# Editing a minibinder against a gibberellin 3-beta-dioxygenase 1-like protein

A bulky tryptophan sits on a helix at one side of this binding site, close to a run of β-strands rich in greasy side chains. The target is a gibberellin 3-beta-dioxygenase 1-like protein from Pentapetalae, possibly just one domain of it. Our 65-residue minibinder starts with its first strand paired against the target and its first helix lying alongside.

Target: MEEHMNSTDYLLRVMKYKGPQTSDPKIGLLTHTDQSIFTILYQNEVGGLEVLTKDEKWISYNPSPNSFVVMSGDSLHAWSNGRLHSPLHRVMMSGNETRYCVALFTIPKDGCIIKAPEELVDEEHPLLYKPFDFAELLNYRYSEKGLRDKNVLRAYCGV

Starting binder: GKIYKDIVIMIRFNLKEILVQVVEVDEDDTLDEISSKIMEVFIRAILDPESLKESSKKAKKYLKN

Predicted complex (target, then binder):
């Protein structure tokens, strides 16, 4: 735990989603998981963020001007040995208004190995992911094979 | 000004539902302090998810109108 917190970098991303000029929902950002440890999102009052539940139902986030949204990513999912899920999420746009979003990704520092603590591995929770280097995971993700994989983390380092 | 921001944490366990938590951020918090507050919620979620149920009910207003 302390090792994880002391081994963190941040990546800031600013995004703009134009309104599609129709009431019919259009995809603004395709369904995906984040590779981060966790992601902090801040947005204006134009909605569109949807998060998929385990029951395969989409839940819409209701924008609030005084709040941030945090979602766990693939790195935290692996570290927790599957106890925390990295939720699939997407952006769906409708209407004429533009959605502005700022994402702050927390990511492992270069050279940090992500592995589940021994306390989270037992006979009922067998190890799910081999220890991995975050930069090498990203290299795999952007390889020809990684770009086609639907579950990059399992493909790269699944046990 | 002196406006506190709420961090709405959407935590998905091996559960049907998403637990929602709210963390208050002070204007003086550094990025590392904010990250630590968020991480403490995730650790609590891993070790004792039952302790988060009541606060999650109060935070559900951040999902769907």
């Amino acid at each position: 735990m302390e090792e994880h917190m002391n081994s963190t970098d941040y990546l800031l991303r600013v995004m703009k989603y134009k309104g599609p000029q129709t009431s019919d929902p259009k995809i603004g950002l395709l369904t995906h998981t984040d590779q981060s440890i966790f992601t902090i999102l801040y947005q204006n009052e134009v909605g569109g963020l949807e998060v998929l539940t385990k029951d395969e139902k989409w839940i819409s986030y209701n924008p609030s001007p005084n709040s941030f949204v945090v979602m766990s990513g693939d790195s935290l999912h692996a570290w927790s040995n599957g106890r925390l899920h990295s939720p699939l999420h997407r952006v769906m746009m409708s209407g004429n208004e533009t959605r502005y979003c700022v994402a702050l990704f927390t990511i492992p520092k270069d050279g940090c190995i992500i592995k589940a603590p021994e306390e989270l591995v037992d006979e009922e929770h067998p190890l799910l992911y081999k220890p991995f280097d975050f930069a090498e995971l990203l290299n795999y993700r952007y390889s020809e094979k990684g770009l086609r994989d639907k579950n990059v983390l399992r493909a790269y380092c699944g046990v | 000004g002196k406006i506190y921001k709420d961090i709405v944490i959407m935590i998905r366990f091996n559960l049907k539902e998403i637990l929602v938590q709210v963390v208050e951020v002070d204007e003086d918090d550094t990025l590392d302090e904010i990250s630590s507050k968020i991480m403490e919620v995730f650790i609590r979620a891993i070790l004792d998810p039952e302790s988060l149920k009541e606060s999650s009910k109060k935070a559900k207003k951040y999902l769907k109108n």

Every structure and binding change here is a computational prediction, not an observation. Edits always refer to the binder, and each design is compared with the parent sequence, the best one so far.

## 1. Val8Trp + Ile11Tyr

Val8, on the first strand, makes backbone hydrogen bonds to target Phe68 and Val70, while loop residue Ile11 grazes target Leu84. The prediction is a neutral change, so the parent stays. The pose shifts: Trp8 meets target Ile40 and Phe68, Tyr11 meets target Tyr61 and Val69, and some original strand contacts disappear. Gains and losses seem to cancel.

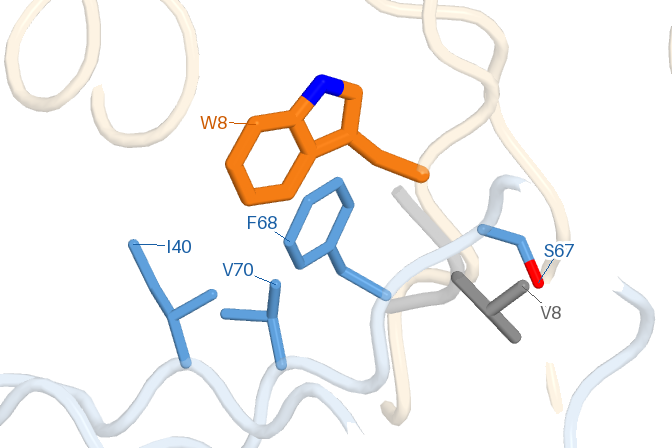
Val8Trp near target Ile40, Phe68 and Val70, with the old side chain gray, the new one orange and target residues blue. Each close-up shows one of several predicted models, with close polar atoms joined by dashes; the text goes by what most predictions agree on, which may be fewer bonds.

## 2. Met39Trp + Ile46Val

On the first helix, Met39 touches target Met5 and Leu76, and Ile46 touches target Trp79, Ser80, Arg83 and Leu84. The model rates the pair affinity-neutral, and it is not kept. Trp39 spreads across target Glu2, His4, Phe38, Leu76 and Trp79. Val46 retains target Arg83 and Leu84 and adds Leu120. Both positions remain hydrophobic, which may explain the tolerance.

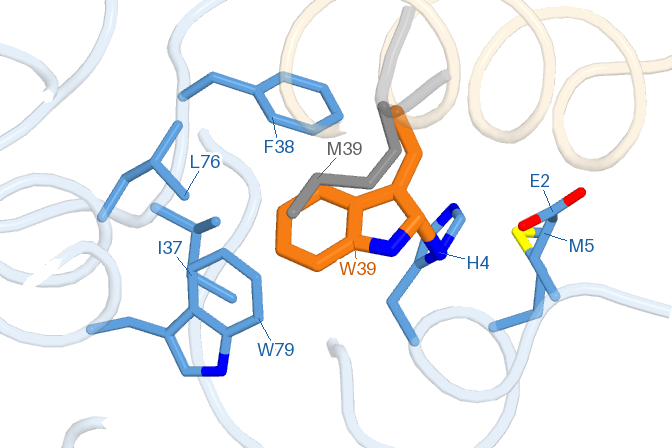
Met39Trp with target Met5, Phe38, Leu76 and Trp79.

## 3. Val8Ile + Phe13Glu

Val8 pairs with the target through its backbone, and loop residue Phe13 only brushes target Arg83 and Leu84. Per the model, recognition stays about the same, and so does the parent. Ile8 preserves the pairing and reaches target Tyr61. Glu13 makes only glancing contacts, so its charge probably adds little.

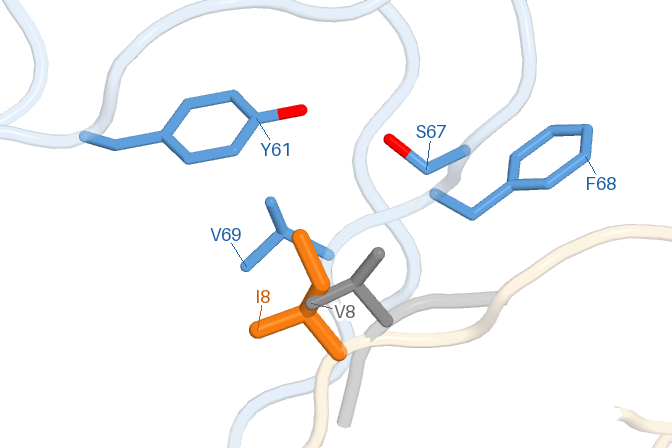
Val8Ile with target Tyr61, Ser67, Phe68 and Val69.

## 4. Phe13Lys + Asn65Gln

Phe13 lies at the fringe of the interface, and terminal Asn65 has no lasting target contact. The variant is predicted to match the parent and is set aside. Lys13 skims target Arg83, and Gln65 stays free. With either charge tolerated at 13, the original ring seems dispensable.

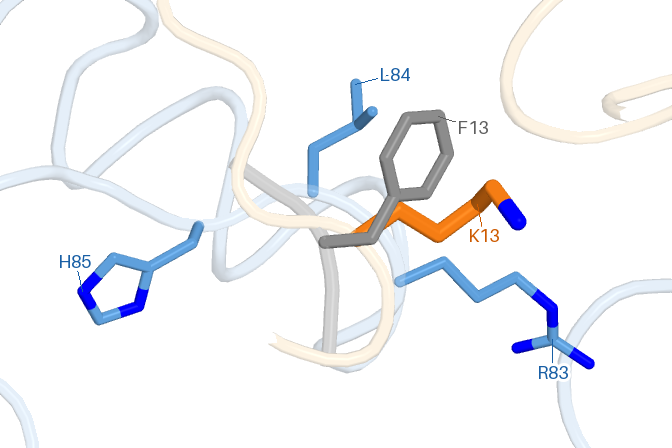
Phe13Lys with target Arg83, Leu84 and His85.

## 5. Ser35Ile

Ser35, on the first helix, hydrogen-bonds to target Tyr10. Predicted binding strength holds steady, leaving the parent in place. Ile35 rests against target Met5 and Phe38, while binder Leu31 and Asp32 lose target Tyr10. This looks like an even trade of polar contacts for hydrophobic ones.

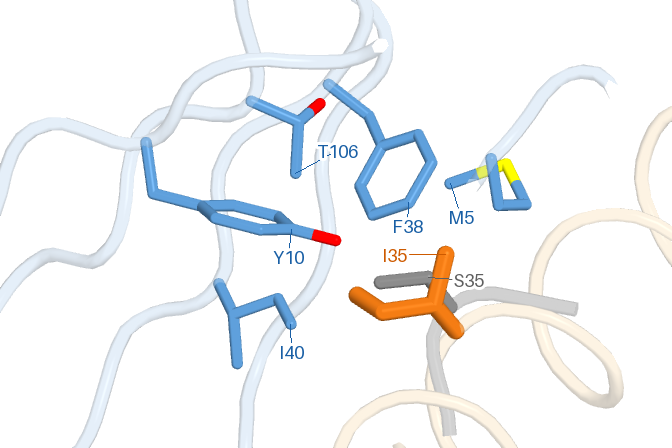
Ser35Ile with target Met5, Tyr10 and Phe38.

## 6. Ile7Val + Ile46Gln

Strand residue Ile7 lies against target Phe68 and Val70, and Ile46 sits by target Trp79 and Leu84. The variant is predicted to bind less strongly and is dropped. The model cannot place it reliably. Shortening one hydrophobic side chain and making another polar could each cost packing, and the pair does not separate the two.

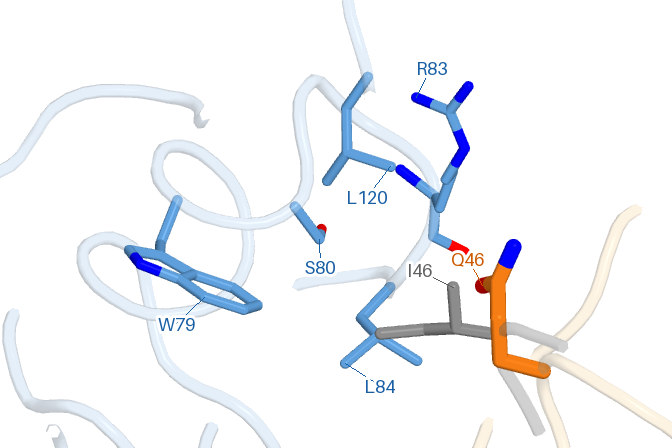
Ile46Gln with target Trp79, Ser80, Arg83 and Leu84.

## 7. Phe42Thr + Tyr62Thr

Phe42, on the first helix, nestles among target Phe38, Val70, Ser72, Leu76 and Leu84. Tyr62, on the second, makes a backbone hydrogen bond to target Asn62. The prediction is a far worse binder, and the edits are discarded. No dependable pose emerges. Threonine probably leaves the pocket around 42 underfilled, though the other edit may contribute.

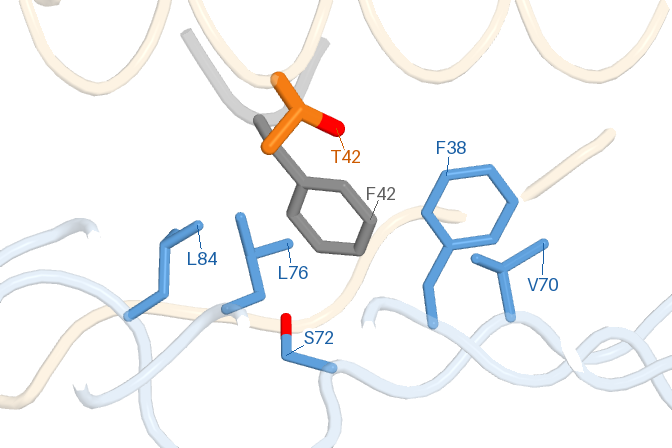
Phe42Thr with target Phe38, Val70, Leu76 and Leu84.

## 8. Ile11Ala + Leu31Phe

Ile11 lightly touches target Leu84, and Leu31, on the first helix, leans on target Tyr10. The model calls this affinity-neutral, so the parent stands. Ala11 grazes target Ser72 and His85, and Phe31 moves to target Leu104. A marginal contact and an exchange of hydrophobic partners apparently matter little.

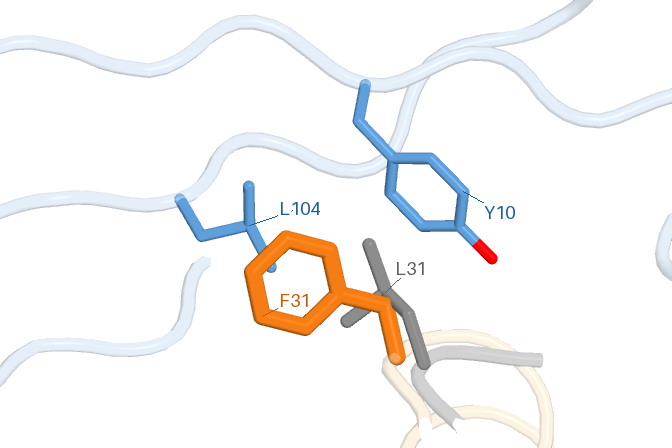
Leu31Phe with target Tyr10 and Leu104.

## 9. Ile46Asp

Ile46 fits against target Trp79, Ser80, Arg83 and Leu84. Per the model, the edit impairs recognition, and it is dropped. The binder has no reliable placement, and here one edit is responsible. Despite the nearby arginine, this patch seems to prefer a hydrocarbon side chain, consistent with the valine and glutamine designs.

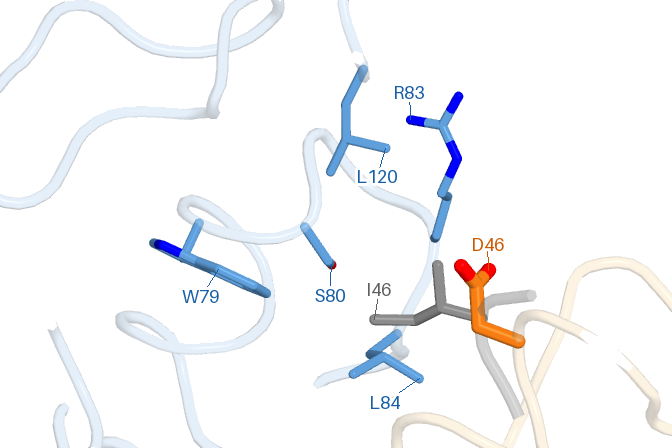
Ile46Asp with target Trp79, Arg83, Leu84 and Leu120.

## 10. Arg12His + Phe13Arg

Loop residue Arg12 touches target Thr53, Lys54 and His85, also bonding to the His85 backbone. Phe13 brushes target Arg83 and Leu84. The variant behaves as an improved binder in the model and becomes the parent.

His12 keeps the backbone bond and settles against target His85 and Pro87, while Arg13 remains peripheral. Binder Lys5 gains a hydrogen bond to target Asn66 and Lys16 reaches target Lys54, although the binder's tail loses contacts. The compact ring may suit this loop better than arginine, but neither edit is tested alone.

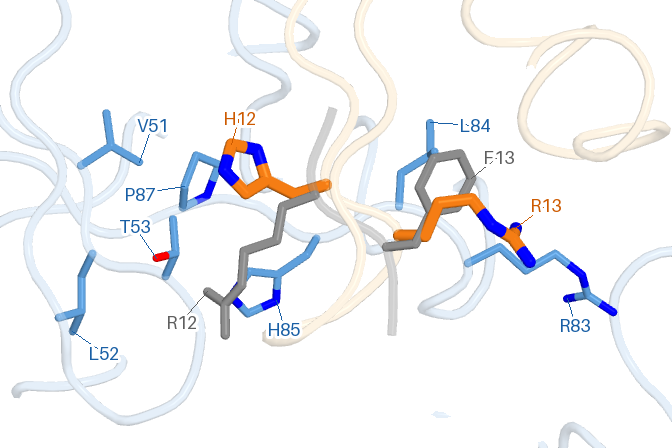
Arg12His + Phe13Arg with target Thr53, Arg83, His85 and Pro87.

## 11. Ile7Val + Met10Tyr

In the new parent, Ile7 touches target Phe68. Its strand neighbor Met10 touches target Tyr61 and Val69 and pairs with the Val70 backbone. Predicted binding weakens, so neither edit is kept. Both replacements retain their partners, but binder Lys5 loses its hydrogen bond and Leu15 and Lys16 lose loop contacts. The contacts at the edited positions do not explain the decline.

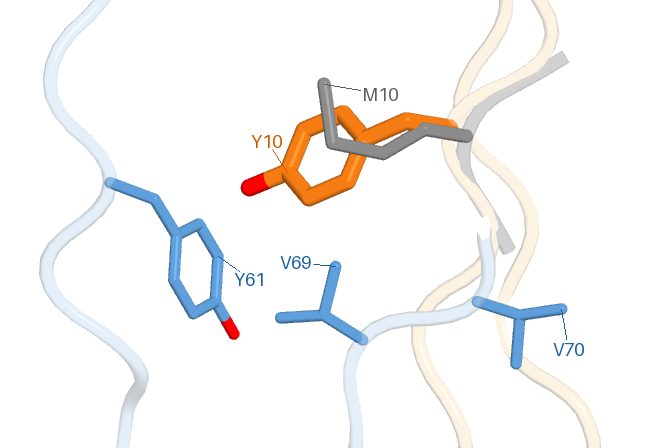
Met10Tyr with target Tyr61, Val69 and Val70.

## 12. Lys5Phe + Ile9Ala

On the strand, Lys5 hydrogen-bonds to target Asn66 and touches Phe68, while Ile9 covers target Val70. The variant is expected to bind less strongly and is dropped. Phe5 retains only target Phe68, Ala9 scarcely reaches Val70, and binder His12 loses target His85 and Pro87. Losing both a polar bond and hydrophobic bulk may loosen the strand.

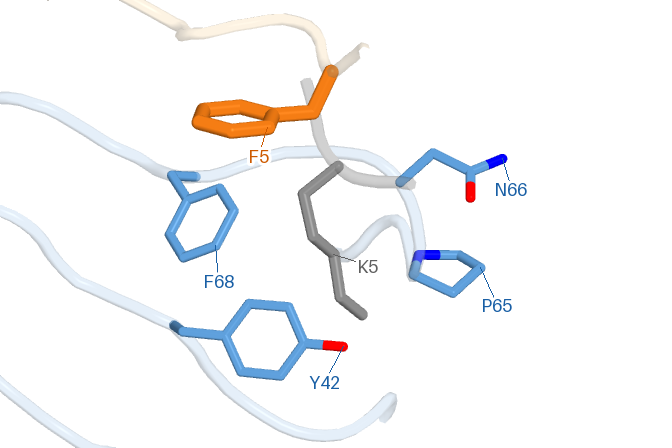
Lys5Phe with target Pro65, Asn66 and Phe68.

## 13. Leu15Val + Leu47Gln

Loop residue Leu15 bonds to the backbone of target Lys54 and touches His85. Leu47, on the first helix, grazes target Leu120. The prediction is a neutral change, and the parent stays. Val15 moves to target Asp55, and Gln47 brushes target Met1. Neither leucine appears essential.

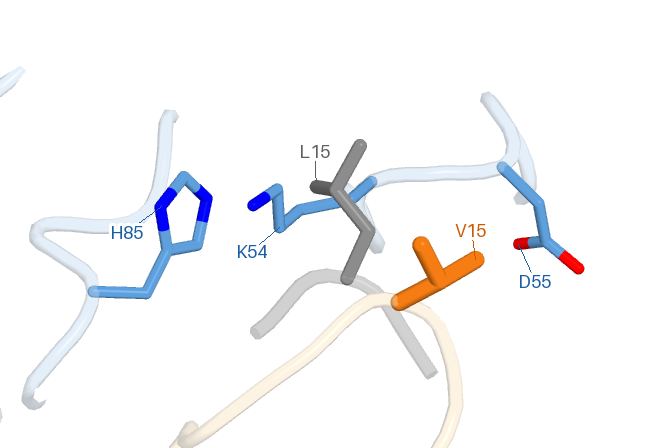
Leu15Val with target Lys54, Asp55 and His85.

## 14. Leu15Gly + Ser35His

Leu15 contacts target Lys54 and His85, and Ser35 hydrogen-bonds to target Tyr10. The model rates the pair affinity-enhancing, and it becomes the parent. Gly15 nearly lets go of the target, while His35 lies against target Phe38 and Thr106. A ring that is also polar may suit this mixed surface better than isoleucine did. Glycine could also relax the loop, so the credit stays with the pair.

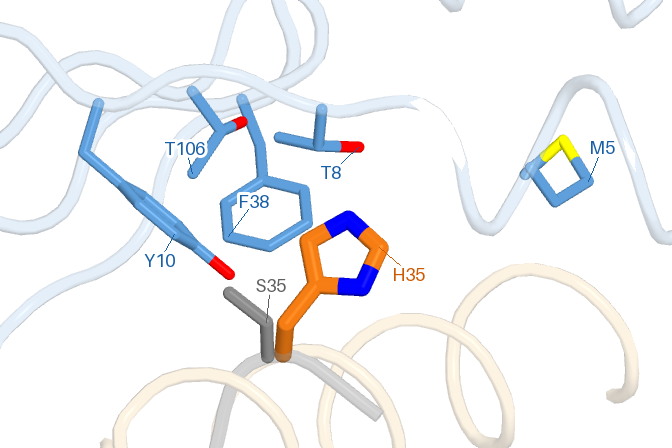
Ser35His with target Thr8, Tyr10, Phe38 and Thr106.

## 15. Ile9Gly + Leu47Phe

Ile9 covers target Val70, and Leu47 now has no persistent contact. Per the model, recognition suffers badly, so the edits are discarded. Phe47 reaches target Leu120, but Gly9 hardly touches Val70 and binder Lys5 loses target Asn66. Glycine removes packing and favors strands poorly. That is a plausible cause, echoing the alanine design, though both come with a second edit.

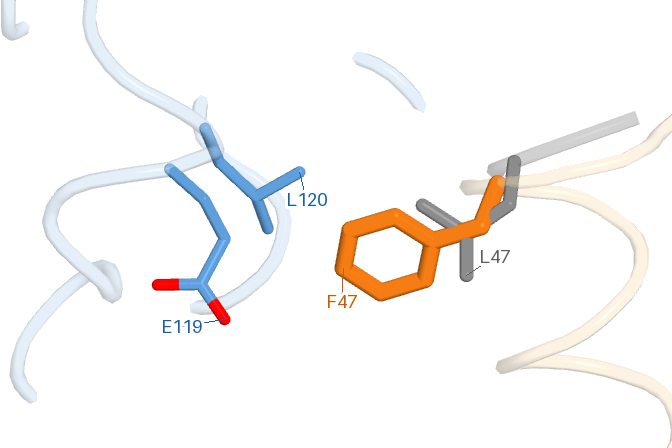
Leu47Phe with target Glu119 and Leu120.

## 16. Asp6Ser + Ala45Ile

Strand residue Asp6 pairs with the backbone of target Asn66 and Phe68 and touches Ser67. Ala45, on the first helix, grazes target Leu84. The modelled variant behaves as a severely compromised binder and is dropped.

Ile45 gains firmer contact with target Leu84. Binder Lys5 takes over the backbone pairing, suggesting that the strand slips by one residue. Ser6 ends up facing target Phe68 and Val70, probably too small and polar to cover them, though Ile45 may share the blame.

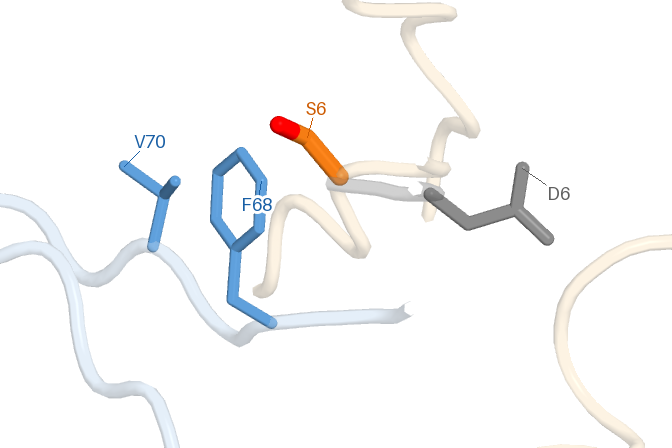
Asp6Ser with target Phe68 and Val70, the old binder laid onto the new pose.

## 17. Ile38Lys + Phe42Met

Binder Ile38, on the first helix, touches target Phe38, Ile40 and Val70, and Phe42 fills the adjoining pocket. Predicted binding strength falls sharply, and the parent stays. The model finds no trustworthy pose. Burying a charge and removing a ring could each disrupt this hydrophobic center.

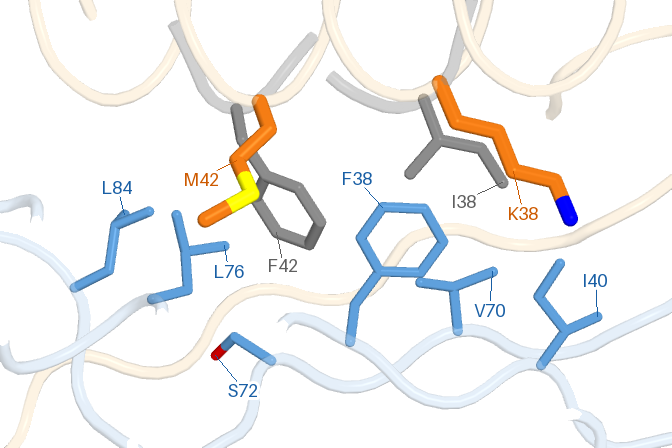
Ile38Lys + Phe42Met laid onto the earlier design's pose, with target Phe38, Ile40, Val70 and Leu76.

## 18. Asp6Phe

Asp6 makes backbone bonds to target Asn66 and Phe68 and touches Ser67. The variant is predicted to bind far more strongly and becomes the parent, a gain owed to this edit alone.

Phe6 lies against target Ile40, Phe68 and Val70. Binder Lys5 again takes over the backbone pairing, and Tyr4 meets target Asn66 and Phe68. The slipped strand resembles that of design 16, but now a large hydrophobic ring faces the greasy patch. Covering that surface probably explains why phenylalanine fares so differently from serine.

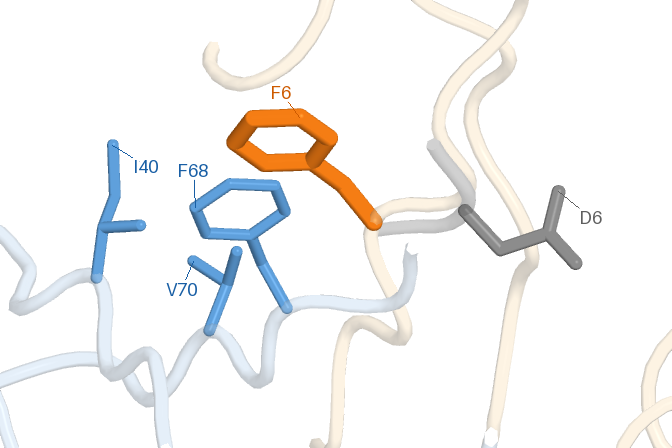
Asp6Phe with target Ile40, Phe68 and Val70, the old binder laid onto the new pose.

## 19. Tyr62Leu + Leu63Val

Binder Tyr62 bonds to the backbone of target Asn62 and touches Ser64. Leu63, in the tail, lies against target Ile59 and Tyr61. The prediction is a worse binder, so the parent remains. Leu62 only skims target Tyr61 and Asn62, and Val63 retains just Ile59. The smaller side chains seem to anchor the tail less well.

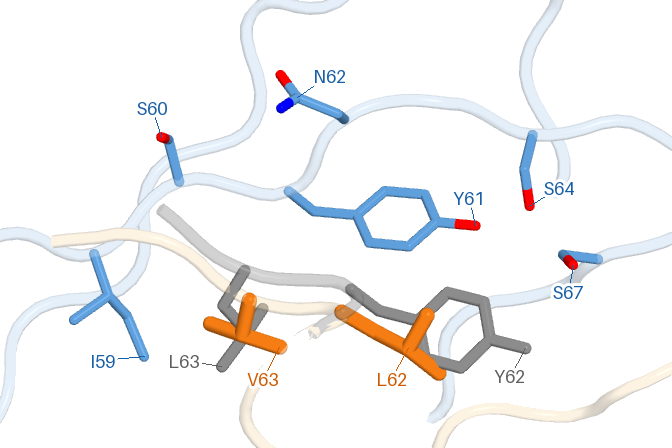
Tyr62Leu + Leu63Val with target Ile59, Tyr61, Asn62 and Ser64.

## What this target wants

The best sequence is design 18, which carries Asp6Phe + Arg12His + Phe13Arg + Leu15Gly + Ser35His. It is predicted to bind far better than the start, with a confidently modelled interface.

Final binder: GKIYKFIVIMIHRNGKEILVQVVEVDEDDTLDEIHSKIMEVFIRAILDPESLKESSKKAKKYLKN

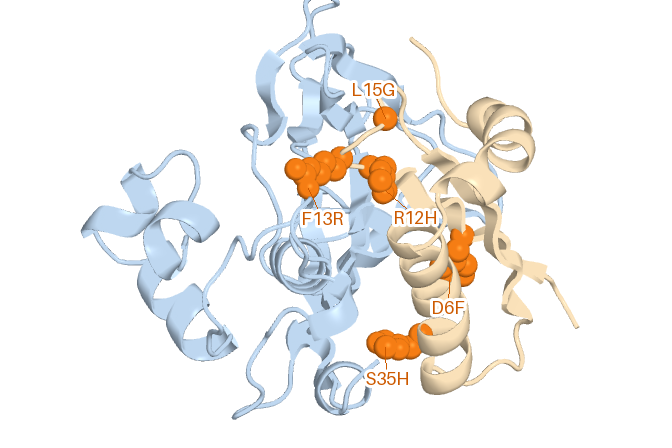
The final complex, with the target pale blue, the binder pale orange and side chains that differ from the start as orange spheres.

The predictions favor a binder strand that pairs with target Asn66, Phe68 and Val70, ultimately through the backbone of binder residues 5, 7 and 9. They favor phenylalanine at 6 to cover target Ile40, Phe68 and Val70, and keeping isoleucine at 7 and 9.

On the helix, they favor hydrophobic Ile38 and aromatic Phe42 over target Phe38 and Val70, and an aliphatic residue at 46 beside target Trp79 and Leu84. His35, which ends up hydrogen-bonded to target Thr8, comes as a pair with Gly15, as His12 does with Arg13. In the tail, Tyr62 and Leu63 are worth keeping.

The clearest thing to avoid is an acidic residue at 46. Paired edits also argue against glutamine there, a charge at 38, serine at 6, and smaller side chains at 7, 9, 42 or the tail. Peripheral positions such as 13 and 65 leave more freedom, while the predictions favor keeping the hydrophobic center filled.